# Fitting a Minibinder to a Hydrophobic Patch Among Positive Charges

The site on this target, an HD domain-containing protein, mixes exposed hydrophobic side chains with lysines and arginines. A partner must cover the nonpolar surface while leaving the charged groups access to water or a counter-charge. All structures and binding effects described here are computed, not measured.

Target sequence: MSKISHLAKRFVLSLVPAQVQEIERQWVHSVLTPSEFDLWNKMMAQDRRHSVLVGRRFVKYRPSSNSSEIAGALLHDVGKSAARLGTLARVIATLVGSRTNRFRQYHDHEAIGAAMLRSIGSDEITIVMVEGSCVGELKNALNRADDI

Starting minibinder, 92 residues: SLRDLLALFGFIRDVRLGAQNPTPATRREFRRQYRAKRRLFRRERDPRLRRDYLRFLRRLRDIFESAVAAGGASPLDIQDALLDAVDEVFGN

In silico complex, binder last:
Amino acid sequence: MSKISHLAKRFVLSLVPAQVQEIERQWVHSVLTPSEFDLWNKMMAQDRRHSVLVGRRFVKYRPSSNSSEIAGALLHDVGKSAARLGTLARVIATLVGSRTNRFRQYHDHEAIGAAMLRSIGSDEITIVMVEGSCVGELKNALNRADDI
Amino acid sequence: SLRDLLALFGFIRDVRLGAQNPTPATRREFRRQYRAKRRLFRRERDPRLRRDYLRFLRRLRDIFESAVAAGGASPLDIQDALLDAVDEVFGN
Repeated sequence: MSKISHLAKRFVLSLVPAQVQEIERQWVHSVLTPSEFDLWNKMMAQDRRHSVLVGRRFVKYRPSSNSSEIAGALLHDVGKSAARLGTLARVIATLVGSRTNRFRQYHDHEAIGAAMLRSIGSDEITIVMVEGSCVGELKNALNRADDI
Repeated sequence: SLRDLLALFGFIRDVRLGAQNPTPATRREFRRQYRAKRRLFRRERDPRLRRDYLRFLRRLRDIFESAVAAGGASPLDIQDALLDAVDEVFGN
């Protein structure tokens, strides 16, 4: 990949408002379950901003996607915010972290995010996407969407 | 070259702003700038960069003309289209 492509992407991204706009928030609300939306709102502002970019790109790369798949894209980093998500989320993060071996520690936030979504009853496809265990076209679309 | 890159960035910003609320004056300025950038990028010595710059210019024209046809485009639609154009022309 050329240095020009990297600089062009960074420049276009710099034109994006740092704060998620109301029309974007309304779209996120329409995709997520109420419990999922509560989690998303508790993410750091930078992470919410990133999640919307990934979600919109994911839909572009996979036009057949349903709400559960789009939710997976929107929430794929939710585990990174575990400490902010309350006592139960922190307990889940501690239990997941204490059982992770050294090689799997690089994916700690994925396991934490998946456990959080299981605890609120998210659809299995959403959980599998956040866990990083999905395959095929679904995984390819997510990876491409997250390649920002 | 650095000059060509800065010219590209300036035009991207101009297109982003102009596509939101296009007017006859904005459309005339777009065409003038497009031709100027096309002449500039045709002088690029690196044939791969020259090809990519000219391809990206055509995508910028497509984005702007689509916005004109729609009476303007939202900042979100323009953002999505610009990121698309970067991916299509420069690749990831």

The binder uses mainly helices 1 and 4. Helix 1 lays F9, I12 and R13 against target F11. Helix 4 sets L82, L83, V86 and F90 along the target's first helix, while its aspartates pair with target K9, R56, R57 and K60. Each mutant is made from, and compared with, the running best, initially the starting design.

## Y53W, Q79Y and D84Q

All told, the Y53W, Q79Y, D84Q mutant is predicted to bind more weakly. Beforehand, binder Y53 in helix 3 grazes target I4, while in helix 4, Q79 rests on target V16 and D84 pairs with target K60. The mutant cannot be placed reliably, so its contacts offer no explanation.

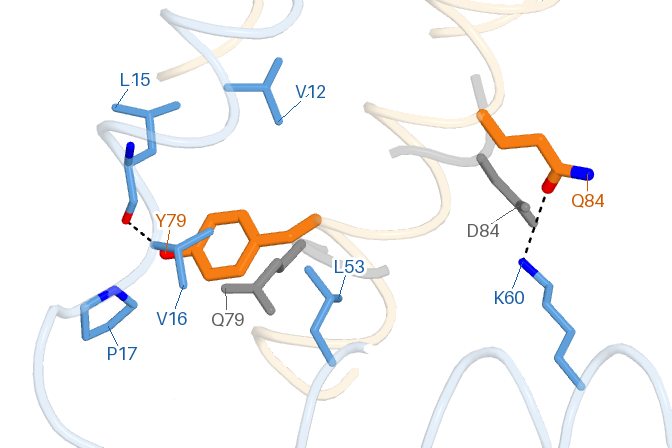
Q79Y and D84Q, with old side chains gray, new ones orange and target residues, including V16 and K60, blue. Here and below, any dashes link polar atoms that lie close in one sampled model; the text counts only contacts that most of the models share.

## R16F, L76A and D80L

R16F, L76A and D80L together make for a better predicted binder and are carried forward. In helix 1, F16 keeps the arginine's contact with target L15 and adds V16. In helix 4, A76 touches target Q21 in place of I23, E24 and R56. L80 trades a salt bridge to target R56 for packing against R56 and R57, plausibly using their hydrocarbon stems. Binder Q79 also gains hydrogen bonds to target R49 and the L13 backbone. No replacement can be credited alone.

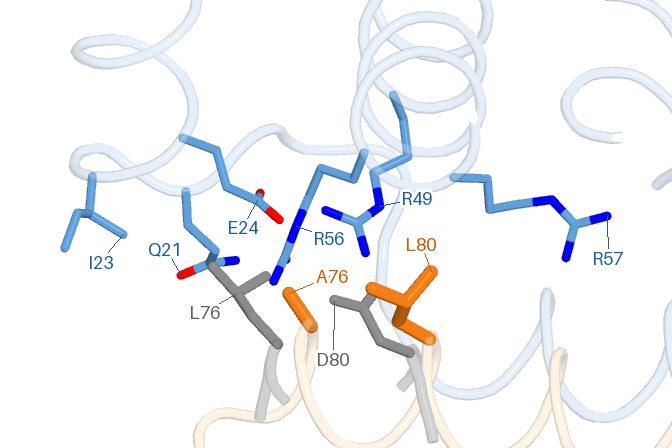
L76A and D80L beside target Q21, E24, R56 and R57.

## F9H, L80I and L83F

In a word, the prediction for F9H, L80I and L83F is worse. Binder H9 loses target L7, and I80 exchanges target R57 for L53. F83 reaches target R57 and I148 but leaves V12 and L53. Poorer hydrophobic fit may be responsible, though the individual effects are entangled.

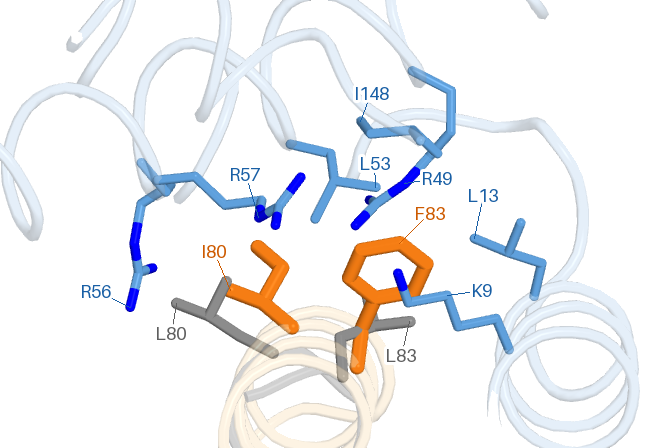
L83F and L80I near target K9, L13, L53 and R57.

## V86I

The likely effect of V86I is that predicted binding stays about the same. The longer side chain in helix 4 keeps target S5, A8 and K9 and adds V12, while binder L83 loses target L13. Gain and loss may cancel, and valine stays.

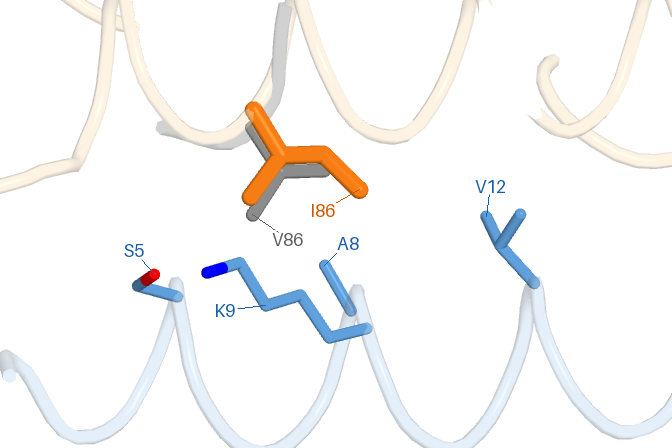
V86I beside target S5, A8, K9 and V12.

## D87E

With D87E in place, the binder is expected to bind less well. Binder D87 forms salt bridges with target K9 and R57. Glutamate, a methylene longer, keeps R57 but leaves K9, instead pairing with target R144 and hydrogen-bonding to Y61. The charge is unchanged, so its placement near K9 appears to matter.

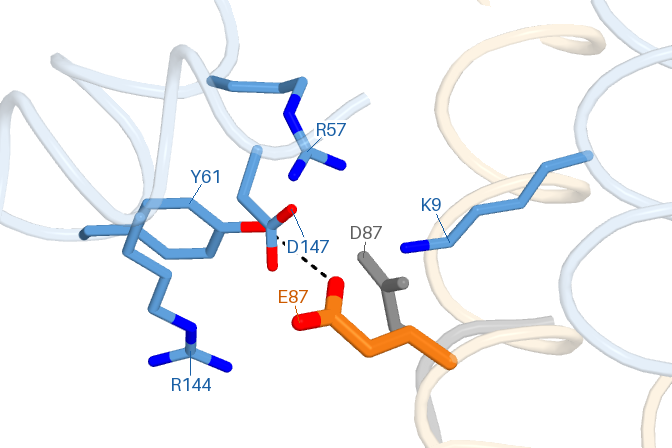
D87E among target K9, R57, Y61 and R144.

## L83Q

According to the structural model, L83Q greatly decreases binding. Binder L83 nestles among target K9, V12, L13 and L53. Glutamine hydrogen-bonds to the K9 backbone but loses both leucines, and binder F90 loses its backbone hydrogen bond to target S2. Stripping water from an amide in so nonpolar a pocket probably costs more than the new bond repays.

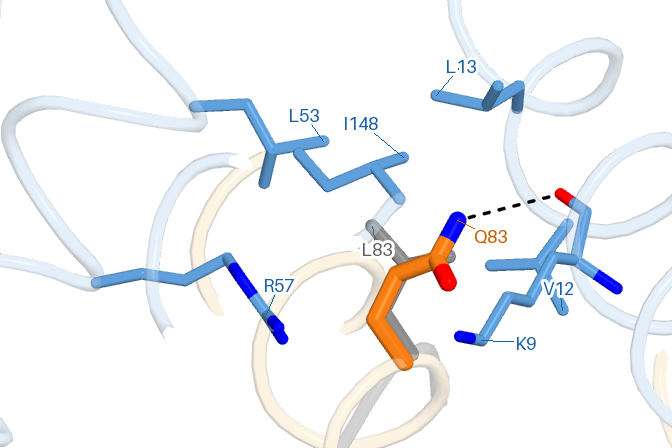
L83Q among target K9, V12, L13 and L53.

## F9W

Overall, the F9W mutant is predicted to bind much as before. Tryptophan in helix 1 covers target L7, A8 and F11, just as phenylalanine does. The larger ring finds no new partner and is not retained.

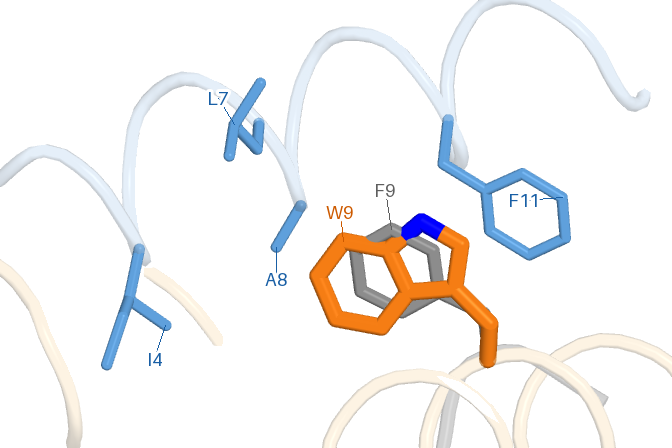
F9W beside target L7, A8 and F11.

## F16W, D77E and D87N

Against this target, F16W, D77E and D87N make for a far worse predicted binder. Binder W16 keeps target L15 and exchanges V16 for P17. E77 gives up the salt bridge to target R56 and merely brushes E24, while neutral N87 loses those to target K9 and R57. The lost charge pairing is a plausible cause, although the tryptophan may contribute.

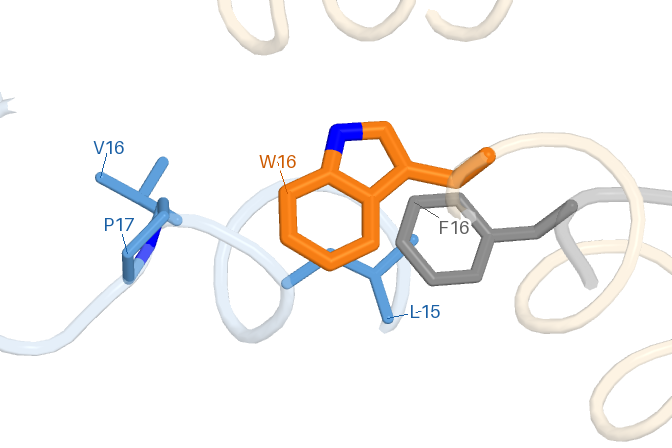
F16W beside target L15, V16 and P17.

## L80A, L82R and F90H

The expected effect of L80A, L82R and F90H is much weaker binding. In the running best, L80 lies on target R56 and R57, L82 on target V12, and F90 on target I4 and S5. No dependable arrangement emerges for the mutant. Each replacement makes helix 4 less hydrophobic, but the blame cannot be apportioned.

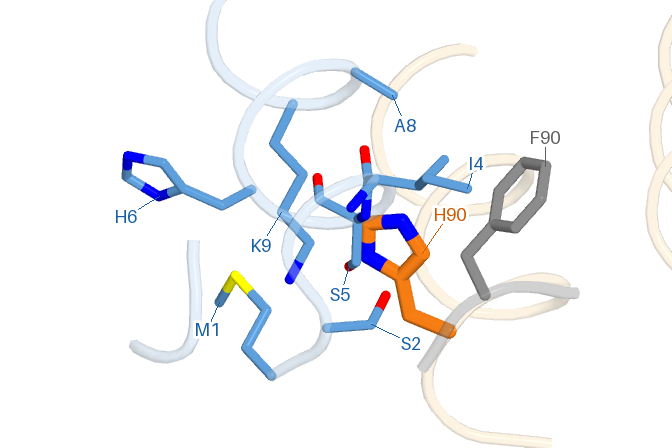
F90H, laid onto the earlier design's pose, near target S2, I4 and S5.

## Q79R

With Q79R in place, modelled binding is far worse. Binder Q79 hydrogen-bonds to target R49 and the backbone of V12 and L13. Arginine touches V12 and L13 without those bonds, and binder D77 and L80 both lose target R56. A long cation may fit poorly near the target's arginines and disturb this end of helix 4.

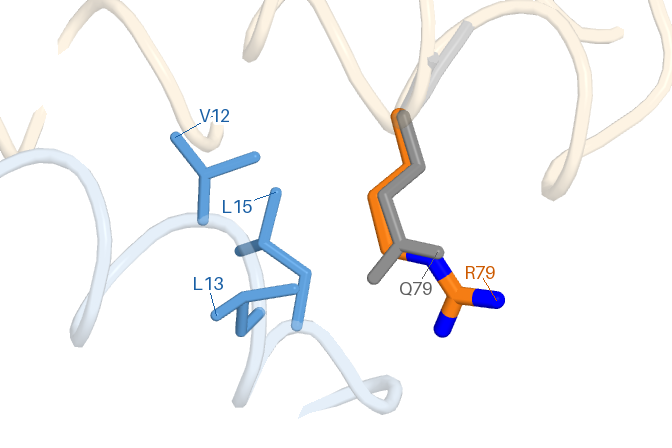
Q79R near target V12, L13 and L15, with the old binder laid onto the new pose.

## L83F

The computed verdict on L83F alone is worse. The ring keeps the leucine's contacts with target K9, V12, L13 and L53 and adds I148, so the contacts do not explain the decline. The pocket may simply suit leucine's size and shape better.

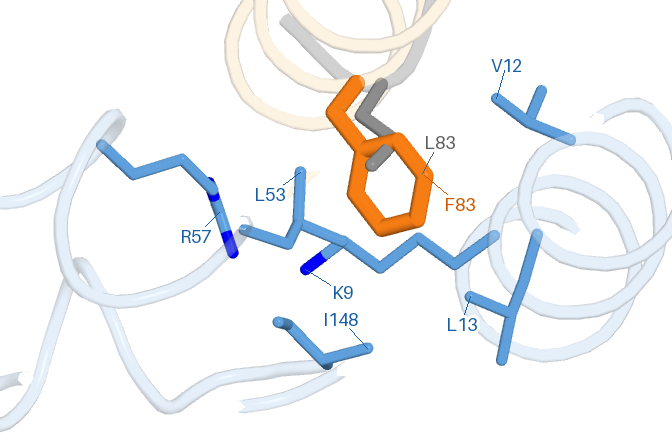
L83F among target K9, V12, L13, L53 and I148.

## F9T, L49M and L83F

In the model, F9T, L49M and L83F decrease binding. Binder T9 keeps target F11 but loses L7 and A8, while M49 in helix 3 meets target I4 more fully than leucine does. F83 trades target L53 for I148. Since L83F is unfavorable alone, the other replacements cannot be judged here.

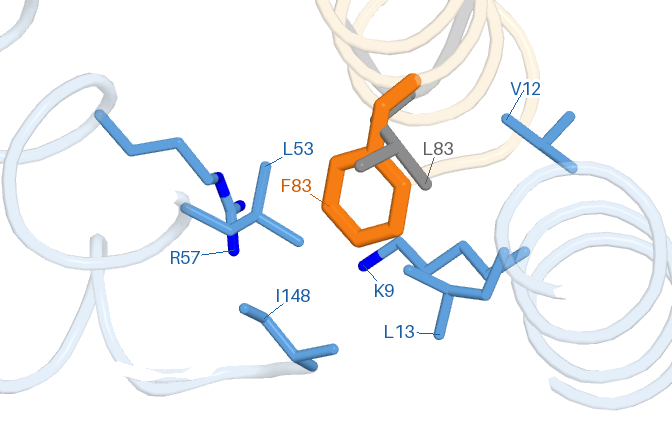
L83F near target V12, L13, L53 and I148.

## F9Y

On balance, the F9Y mutant is predicted to bind about as well as the running best. Tyrosine keeps target L7 and F11 and hydrogen-bonds to the L7 backbone, but loses A8. Binder Q79 also stops packing against target V12. The exchange appears even, and phenylalanine stays.

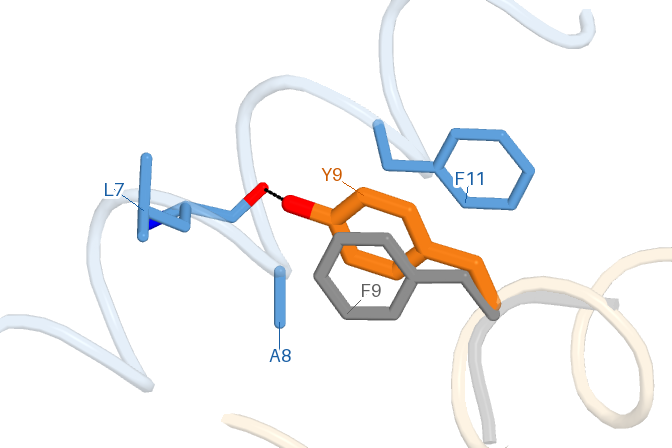
F9Y beside target L7, A8 and F11.

## L5K, F9E and L80D

L5K, F9E and L80D make for a worse binder in the model. In helix 1, K5 loses the leucine's light touch on target I4 and L7, and E9 retains only target F11. Binder D80 forms salt bridges to target R57 and K60 in place of the leucine's packing, while binder D87 comes close to the like-charged target D147. The new ion pairs apparently fail to offset the combined losses.

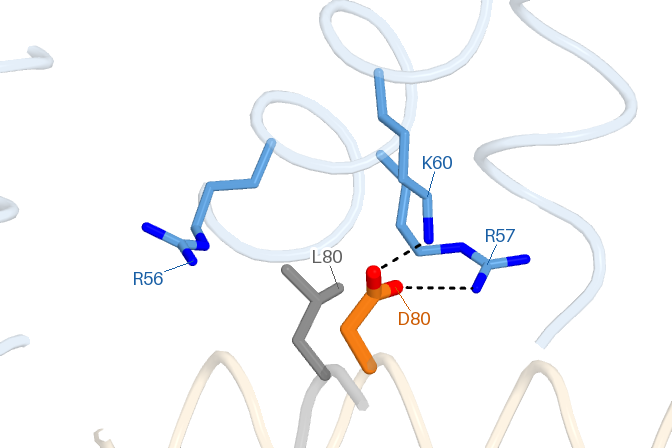
L80D beside target R56, R57 and K60.

## R13I

R13I is expected to make binding neither appreciably stronger nor weaker. Both side chains reach from helix 1 to target F11, suggesting that this contact depends on hydrocarbon surface more than charge. The running best keeps arginine.

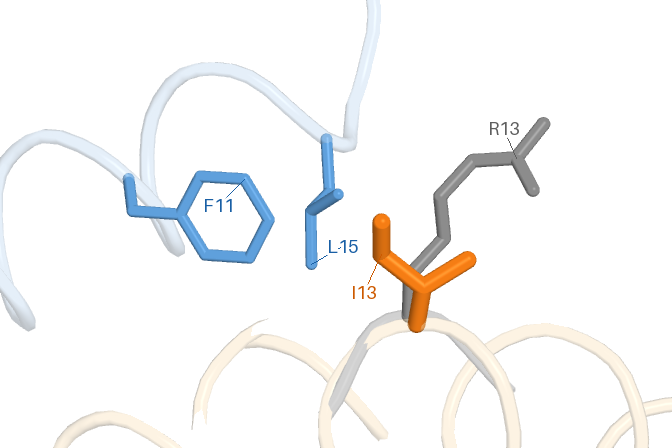
R13I beside target F11 and L15.

## F90W

With F90W in place, predicted binding is about the same. At the end of helix 4, either ring covers target I4 and S5. The backbone hydrogen bond to target S2 disappears, as does binder L83's contact with target L13, without evident cost. The replacement is not kept.

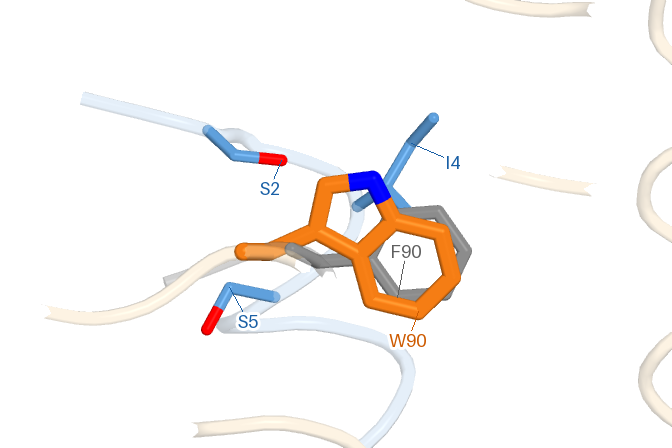
F90W beside target S2, I4 and S5.

## Q79T

In short, the prediction for Q79T is far better, and this mutant becomes the running best. Threonine gives up glutamine's hydrogen bonds, keeps target V16 and exchanges V12 for L53. Binder F16 shifts from target V16 to P17, binder P75 also meets P17, and binder S74 reaches target E24. Binder D87 loses its salt bridge to target R57 but keeps K9. A short, branched side chain may let the start of helix 4 settle more snugly, outweighing the lost polar bonds.

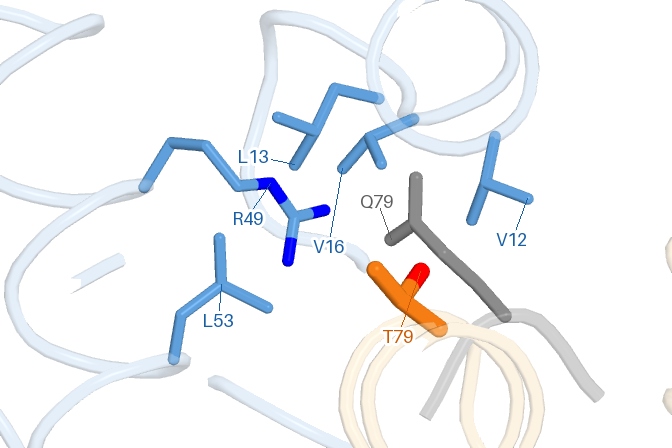
Q79T among target V12, L13, V16, R49 and L53.

## R13L, L82Q and D87R

According to the model, R13L, L82Q and D87R sharply decrease binding. Beforehand, binder R13 touches target F11 and L15, L82 covers target V12, and D87 pairs with target K9. The mutant's placement is too uncertain to assign contacts. Charge reversal beside K9 and added polarity over V12 are both reasonable suspects.

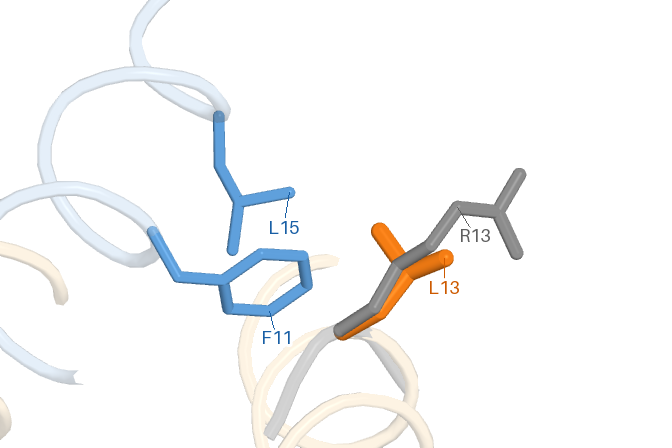
R13L, laid onto the earlier design's pose, near target F11 and L15.

## F16L

All told, the F16L mutant is predicted to bind far more weakly. Binder F16 spans target L15 and P17, whereas leucine reaches only L15. Aromatic rings often pack well against proline, so hydrophobicity without the ring's reach and flat face seems insufficient here.

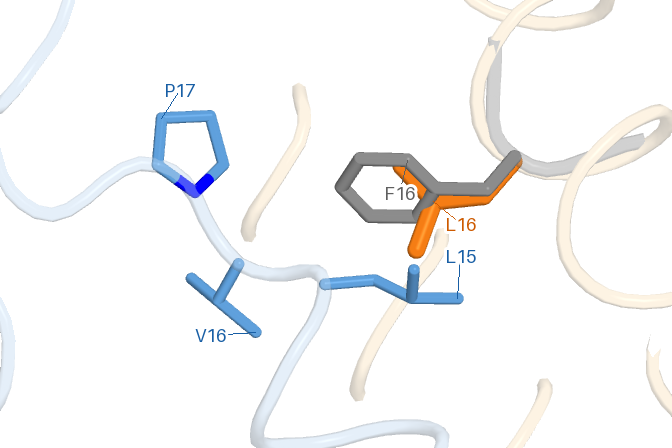
F16L beside target L15, V16 and P17.

## What this target wants from a binder

The best design overall carries R16F, L76A, Q79T and D80L. It is predicted to bind far better than the starting design, and its interface is modelled with confidence.

Final sequence: SLRDLLALFGFIRDVFLGAQNPTPATRREFRRQYRAKRRLFRRERDPRLRRDYLRFLRRLRDIFESAVAAGGASPADITLALLDAVDEVFGN

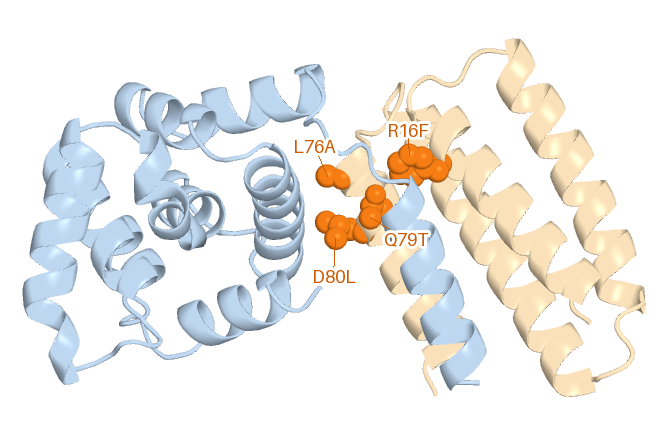
The final complex, with the target pale blue, the binder pale orange and side chains that differ from the start as orange spheres.

The predictions favor a hydrophobic face on binder helix 4. At its center, L83 meets target K9, V12 and L13, and does better than either an aromatic ring or an amide. Binder L82, V86 and F90 extend this face, with isoleucine tolerated at 86 and tryptophan at 90. Position 79 favors compact threonine against target V16 and L53, over the longer glutamine or arginine. Binder A76 and L80 belong to a favorable combination, though their separate worth is unknown.

On helix 1, the predictions favor phenylalanine at 16, spanning target L15 and P17. Position 9 accepts phenylalanine, tyrosine or tryptophan against target L7 and F11, and position 13 accepts arginine or isoleucine.

Around this core, the favored design keeps D77, D84 and D87 opposite target R56, K60 and K9, respectively. The evidence is clearest at 87, where even glutamate lowers predicted binding. The models argue against removing these acids, putting polar or charged groups on the hydrophobic face, and sacrificing close packing for an extra hydrogen bond or salt bridge.